Antibody mutations at the surface of a CoA-binding domain-containing protein

The surface that the antibody covered on its target, a CoA-binding domain-containing protein, consisted largely of loops, together with parts of neighbouring helices and strands. It mixed nonpolar patches with charged side chains and exposed backbone.

The target sequence was: MTAYDQDAVIEQILAGGIGDTWALVGLSDNPERAAYRVAAKLQRIGKRVVPVHPKAETVHGERGYASLAEIPFPVHVVDVFVNSELAGGIADQAVAIGAKAVWFQLEVIDQAAFERTCEAGLLMVMDRSPGREIPRLGLG

The starting antibody Fv, made of heavy-chain and light-chain variable domains, was: VH: QVQLVQSGAEVKKPGASVKVSCKAFGYTFRLHTIHWVRQAPGQGLEWVGWIEPGAGFTRYAQKFQGRVTMTRDTSISTAYMELSRLRSDDTAVYYCARENRLTIGVLDSWGQGTMVTVSS VL: DIQMTQSPSSVSASVGDRVTIACQASQYIRSYLNWYQQRPGKAPQLLIYKASTLQSGVPSRFSGSGSGTDFTLTINSLQPEDFATYYCQQYYGYPSTFGGGTKLEIK

Predicted complex (target, then binder):
């Protein structure tokens, strides 16, 4: 088995010093959505959460932006909550803004995007949630 | 061992352009963003921008937008910065610097610098 | 733009001294701050990143602290090779900006 070690990559992203600024694509001010709850968990472990959604709402006290390109500061991790058909384009945008990692949430799957994002040199996680990984790693 | 080797000093007249090269050794070039930083004589450091060498994406400080173009040639592990419409206050040493692959904002290896002198 | 103010602009010290250099940001930058050393005629070299993390190979007499807007670089037991100019850099916002530098001179 020469497969990609996603558990090691997850640890690098959450605890390995990659950087603390996370853009959550699909995060709106809707507490019924997974993105809203995951954002709070990331904040509790010290991450800077940047909401990205067409409405550009403030979420958990953080100013939102309508797109990744509009963010006026470095973004380290792009966390994707949009459906699988849109995720690949978001990953491409993450590469364009100089991010170090892309994280596709549970049930967000695009194997071709996964491969090209890795080829661009970014750390990549697919079909996982920080909400599950943070307790598993004893981080929060 | 990581090394960035820059092209030699340049003397230019106002209105000209200059293109500085930065050849990378000792690491996988496409995996690390290259920043450009300049230092006017006797002055501090000023960030110009970066290029992501895998796909060629760039970000420039607003002050240089419209005058700077950053490119790369991955086949020879070389990054370039071109600055056009030169003025006397562009006289500076221009550095390329490698961003750490995983630790954001960290410029962990620097080229030796290229002096660009703009004088009439 | 985020302005970075370093103080003092220069300091004279003797080998063995403890030296503290300050860096203040014009707005909140969390801990997104690096410190560099630049010897005369040479390129800068990374000392500390993320405010307090020592770069591999840098002597333990260097340390960084602070968060928010106020940051310090401390050199314990100054050595002859430490006489250089020191720069802080924020990477919280674009453009990334540097402090004006602190020149450390031998007394």

Residues were numbered sequentially along each chain, not by an antibody scheme. All structures and binding effects were computed, not measured, and may be mistaken.

In the starting model, the heavy chain covered target V95 to G98, K100, E119, G121 and L123, and the light chain met target D20, T21, G46 and R48. The two chains shared the target loop from P72 to H76. Each mutant was compared with the working design, meaning the best design up to that point, which at first was the starting Fv.

Light-chain Y94T sharply decreased predicted affinity. The tyrosine, in CDR-L3, had rested against target F73 and P74 while its backbone hydrogen-bonded to that of target P72. The mutant could not be placed reliably on the target, so its contacts were unknown, but threonine was probably too small to stand in for the ring.

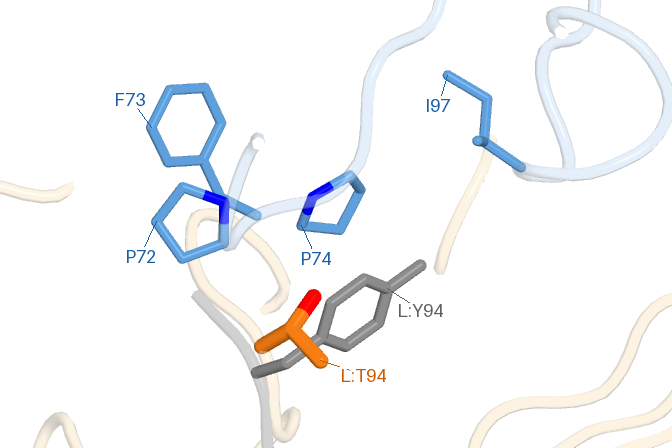
Light-chain Y94T is laid onto the earlier design's pose, with the old side chain in gray, the new one in orange, and target P72, F73, P74 and I97 in blue. Dashes in these pictures mark polar contacts in a single prediction; the text goes by what most predictions agree on, which may be fewer bonds.

Heavy-chain I104T was expected to reduce affinity. This CDR-H3 isoleucine had touched target P74 and H76, whereas threonine reached only P74. The backbone hydrogen bond from heavy-chain R101 to target K100 also disappeared. A smaller, more polar residue seemed to fill the site less well.

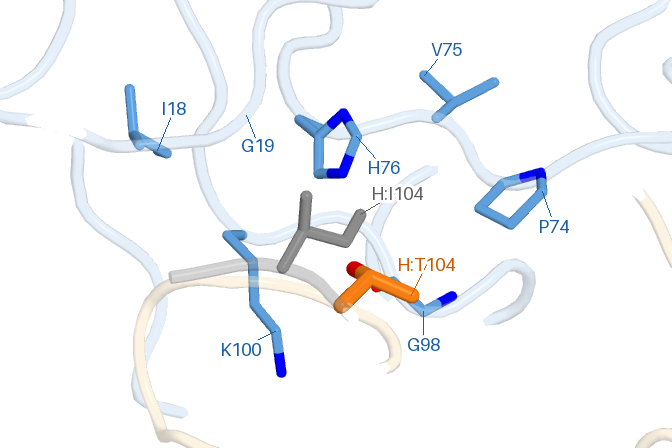
Heavy-chain I104T is shown with target P74, H76 and K100.

With heavy-chain R59L/I104S, predicted affinity fell steeply. The CDR-H2 arginine had only grazed target I71, while the isoleucine had lain against target P74 and H76. No dependable model of the complex emerged. Loss of the isoleucine was a plausible cause, given I104T, but the two mutations could not be judged separately.

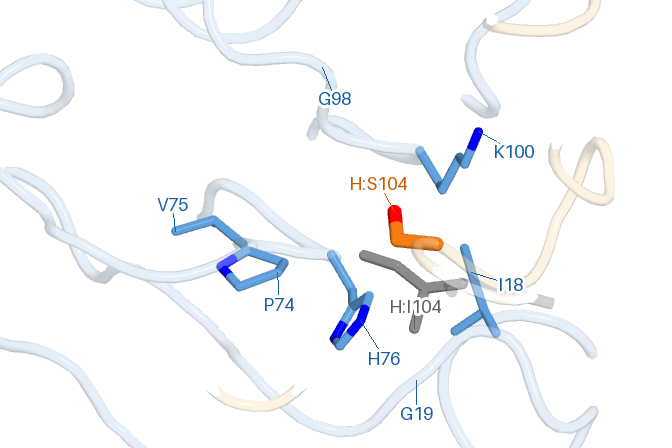
Heavy-chain I104S is shown near target P74, V75 and H76.

Light-chain R30Q/Y92Q brought a large decrease in predicted affinity. The CDR-L1 arginine had hydrogen-bonded to the backbone of target G46, the CDR-L3 tyrosine had hydrogen-bonded to target R48, and both had leaned on R48. The mutant's position on the target was uncertain. Glutamine can form hydrogen bonds, so the missing charge or ring may have mattered, though neither was tested alone.

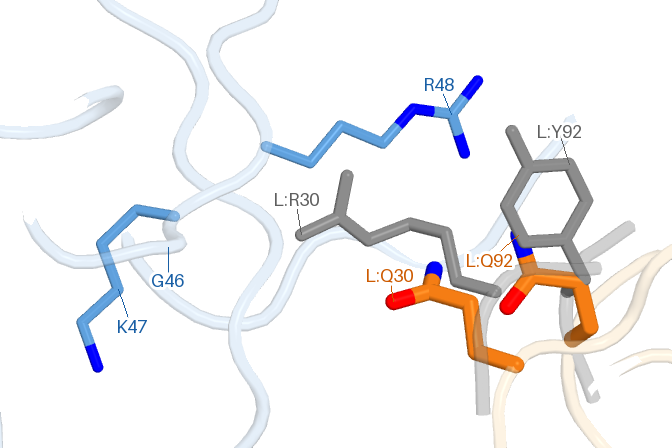
Light-chain R30Q/Y92Q is shown with target G46, K47 and R48.

Light-chain Y94N was expected to reduce affinity greatly. It removed the ring that had covered target F73 and P74, and left no trustworthy binding arrangement. Like threonine, a small polar amide appeared to be a poor partner for phenylalanine and proline.

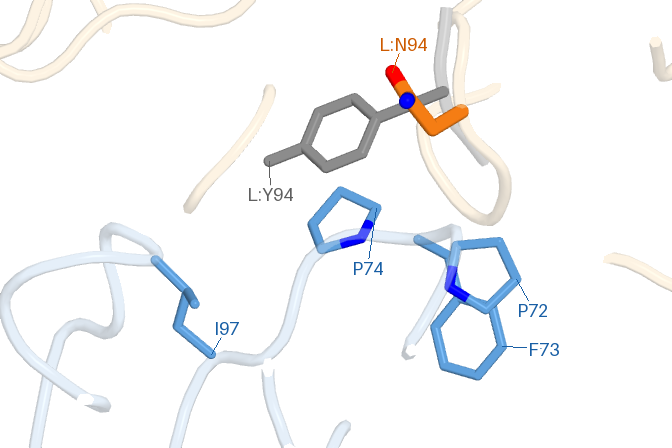
Light-chain Y94N is shown beside target P72, F73 and P74.

Heavy-chain G54Y sharply increased predicted affinity. The CDR-H2 glycine had made no lasting contact, but tyrosine lay against E119 and A120 on a target helix. Its ring probably buried the alanine methyl group and the nonpolar stem of the glutamate, extending the interface. This mutant became the working design.

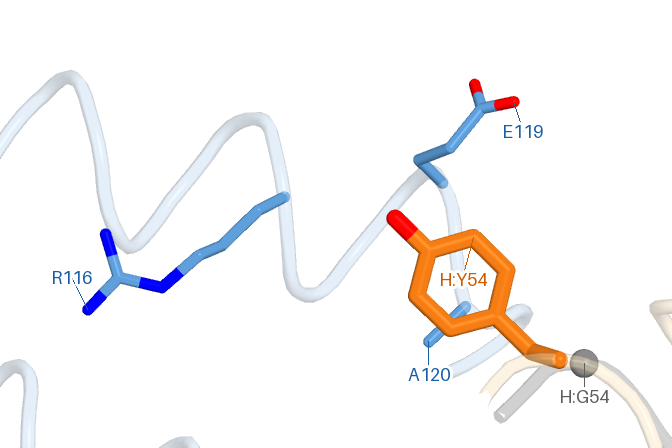
Heavy-chain G54Y is shown with target R116, E119 and A120.

For light-chain Y94V, predicted affinity was far lower. In the working design the tyrosine had spanned target P72, F73 and P74; with valine, the complex could not be modelled with confidence. Since valine is nonpolar, hydrophobicity alone seemed insufficient, and the threonine, asparagine and valine mutants together suggested a need for a broad ring.

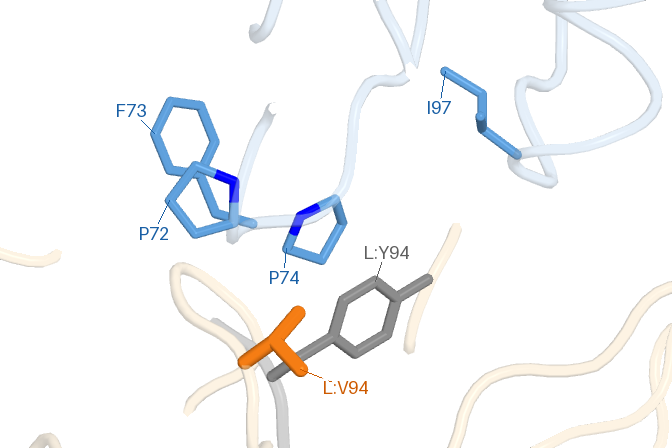
Light-chain Y94V is shown near target P72, F73 and P74.

Light-chain G93N was expected to enhance affinity. Glycine and asparagine alike only brushed target F73 and P74, so the local contacts did not explain the gain. Elsewhere, light-chain Y32 recovered a hydrogen bond to target T21 seen in the starting model, and light-chain K50 settled against target G17 and hydrogen-bonded to its backbone. Replacing a flexible glycine in CDR-L3 may have adjusted how the light chain sat. The mutation was carried forward with heavy-chain G54Y.

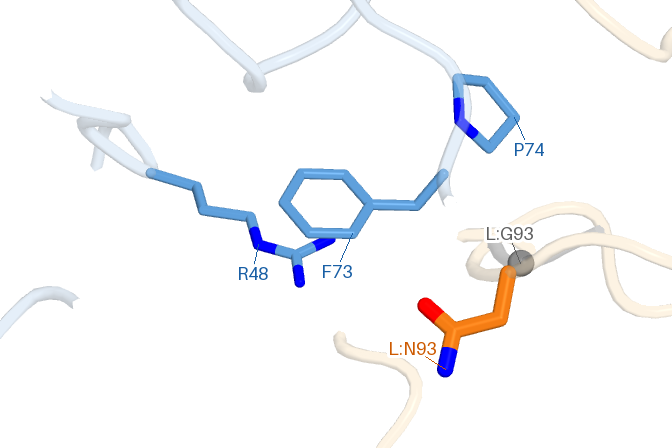
Light-chain G93N is shown with target R48, F73 and P74.

Heavy-chain F57W caused a large drop in predicted affinity. The CDR-H2 phenylalanine had contacted V95 and A96 on a target helix, and tryptophan kept only A96. The bulkier ring may have been hard to accommodate so close to the helix.

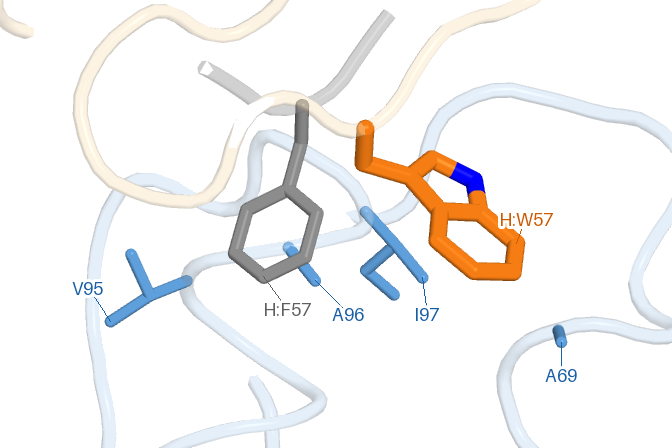
Heavy-chain F57W is shown beside target V95, A96 and I97.

With heavy-chain R30D, predicted affinity decreased greatly. The CDR-H1 arginine had hydrogen-bonded to the backbone of target E119, but aspartate held no stable contact. Light-chain K50 also lost its hold on target G17. Aspartate cannot donate the hydrogen bond, and its negative charge was probably unwelcome near the glutamate.

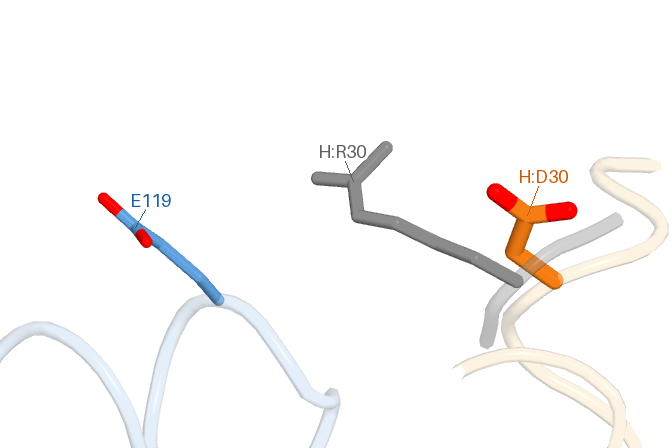
Heavy-chain R30D is shown with target E119.

Heavy-chain F57A/N100D increased predicted affinity. Alanine kept the contact with target A96 and gave up V95, while the CDR-H3 aspartate preserved the backbone hydrogen bond that asparagine had made to target K100. Light-chain K50 no longer rested on target G17, though their hydrogen bond remained. These contacts did not account for the gain. Less crowding at the helix, or a negative charge near the target lysine, might have helped, but neither mutation was isolated. Both entered the working design.

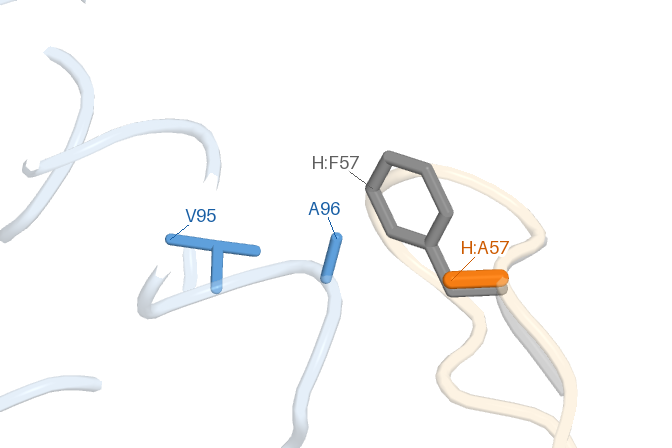
Heavy-chain F57A is shown near target V95 and A96.

Heavy-chain R30K left predicted affinity essentially unchanged. Lysine lost the hydrogen bond to the backbone of target E119 and only skimmed E119 and A120. That bond therefore seemed dispensable, and the contrast with aspartate suggested that charge mattered more. The working design kept arginine.

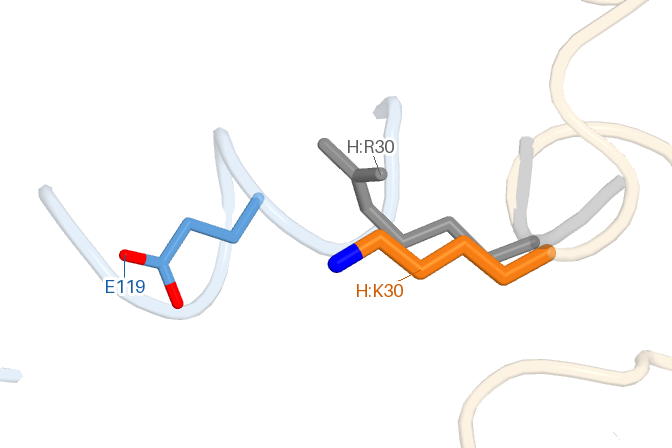
Heavy-chain R30K is shown beside target E119.

Heavy-chain Y54L/I104A was expected to reduce affinity substantially. Leucine retained target A120 but lost E119, and alanine touched only target H76 where isoleucine had also reached P74 and K100. Heavy-chain W50 lost contact with target G98, and light-chain K50 its hydrogen bond to target G17, although light-chain R30 gained contact with target R48. Both mutations thinned the packing, and either could have been responsible.

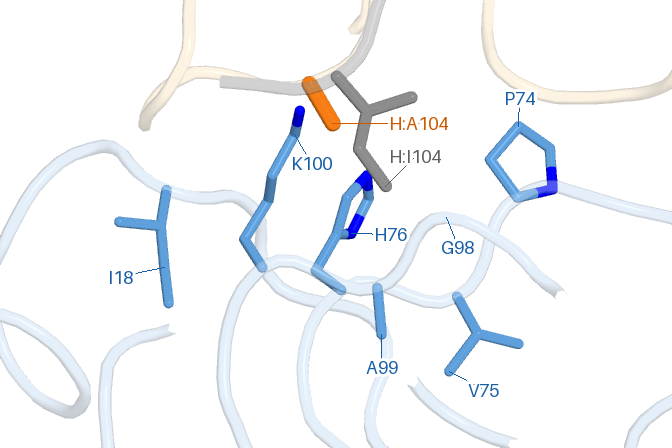
Heavy-chain I104A is shown with target P74, H76 and K100.

For heavy-chain E99D/light-chain R30Q, predicted affinity decreased. The CDR-H3 glutamate had formed a salt bridge with target K100, which aspartate lost, presumably because it was too short. The backbone hydrogen bonds from heavy-chain D100 and R101 to that lysine went too. Glutamine barely reached target D20, whereas arginine had formed a salt bridge with it and hydrogen-bonded to the backbone of target G46. Light-chain K50 traded its bond to target G17 for a salt bridge with target D20, perhaps in partial compensation. Each mutation's share of the decrease was unresolved.

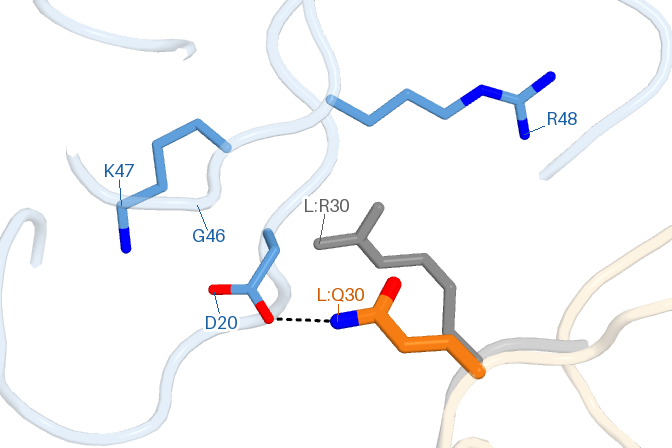
Light-chain R30Q is shown near target D20, G46 and R48.

Heavy-chain Y54L/R101L lowered predicted affinity by a wide margin. Leucine at position 54 again kept target A120 without E119, and heavy-chain W50 again parted from target G98. Leucine at position 101, in CDR-H3, preserved the backbone hydrogen bond to target K100 but lost the arginine's bond to the backbone of target G121. Either mutation, or both, could have carried the cost.

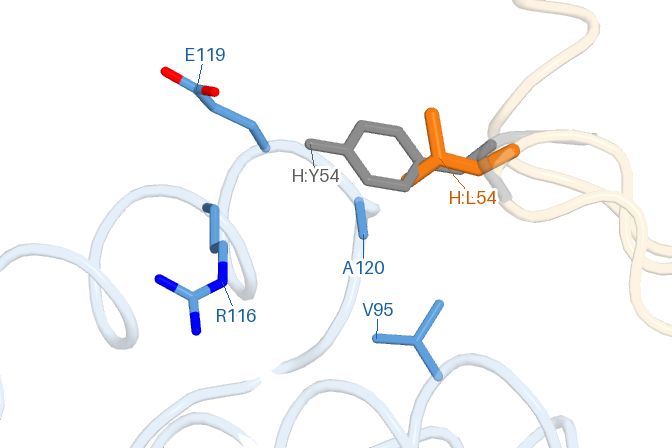
Heavy-chain Y54L is shown with target R116, E119 and A120.

Heavy-chain R101W was expected to reduce affinity severely. The backbone bond to target K100 survived, but the bond to target G121 did not, and a new contact between heavy-chain L102 and target I18 did not make up for it. The long, flexible arginine seemed better able than a hydrophobic residue to satisfy this exposed backbone.

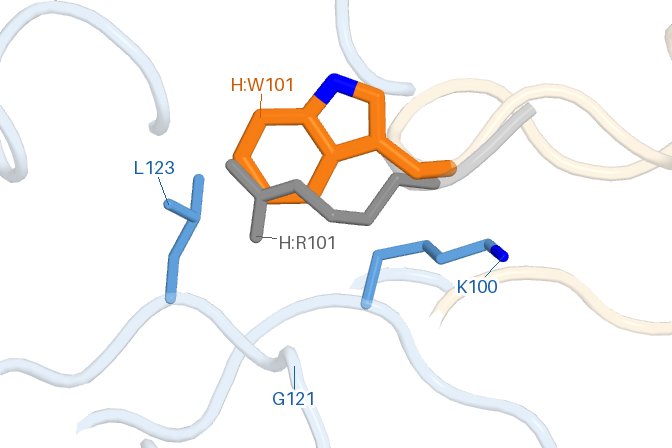
Heavy-chain R101W is shown beside target K100, G121 and L123.

With heavy-chain Y54D, predicted affinity decreased sharply. Aspartate touched target A120 but not E119, and light-chain K50 lost its hydrogen bond to target G17. The mutation removed the ring and probably added repulsion from the target glutamate.

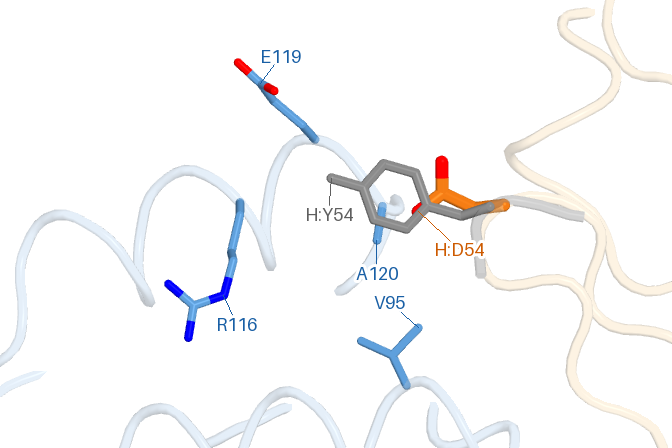
Heavy-chain Y54D is shown near target R116, E119 and A120.

The best design overall carried heavy-chain G54Y/F57A/N100D and light-chain G93N. Its predicted affinity was far higher than that of the starting Fv, and its interface was modelled with confidence.

Its sequence was: VH: QVQLVQSGAEVKKPGASVKVSCKAFGYTFRLHTIHWVRQAPGQGLEWVGWIEPYAGATRYAQKFQGRVTMTRDTSISTAYMELSRLRSDDTAVYYCAREDRLTIGVLDSWGQGTMVTVSS VL: DIQMTQSPSSVSASVGDRVTIACQASQYIRSYLNWYQQRPGKAPQLLIYKASTLQSGVPSRFSGSGSGTDFTLTINSLQPEDFATYYCQQYYNYPSTFGGGTKLEIK

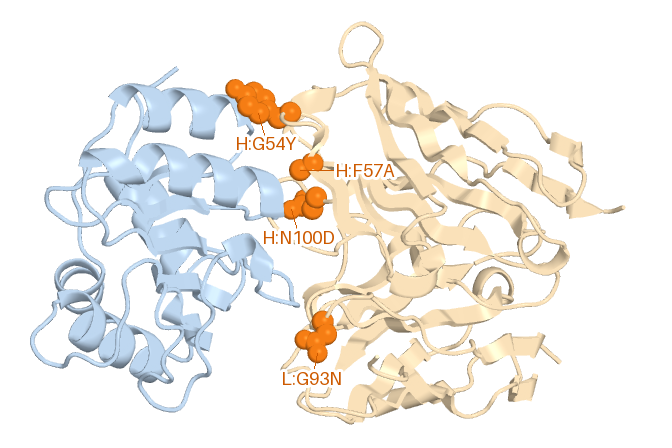
The whole final complex is shown with the target in pale blue, the antibody in pale orange, and the side chains that differ from the start as orange spheres.

Taken together, the predictions favored tyrosine at heavy-chain 54 against target E119 and A120, tyrosine at light-chain 94 against target F73 and P74, and a sizeable nonpolar residue, isoleucine, at heavy-chain 104 beside target P74 and H76. They also favored arginine at heavy-chain 101 to reach the backbone of target G121, a positive residue at heavy-chain 30, and asparagine over glycine at light-chain 93. Support for heavy-chain A57, E99 and D100, and for light-chain R30 and Y92, came only from paired mutations. It pointed to acidic residues near target K100, a basic one near target D20 and a ring against target R48. The changes to avoid, by these predictions, were acidic side chains near target E119, tryptophan at heavy-chain 57 or 101, and smaller replacements for the residues that covered target P74.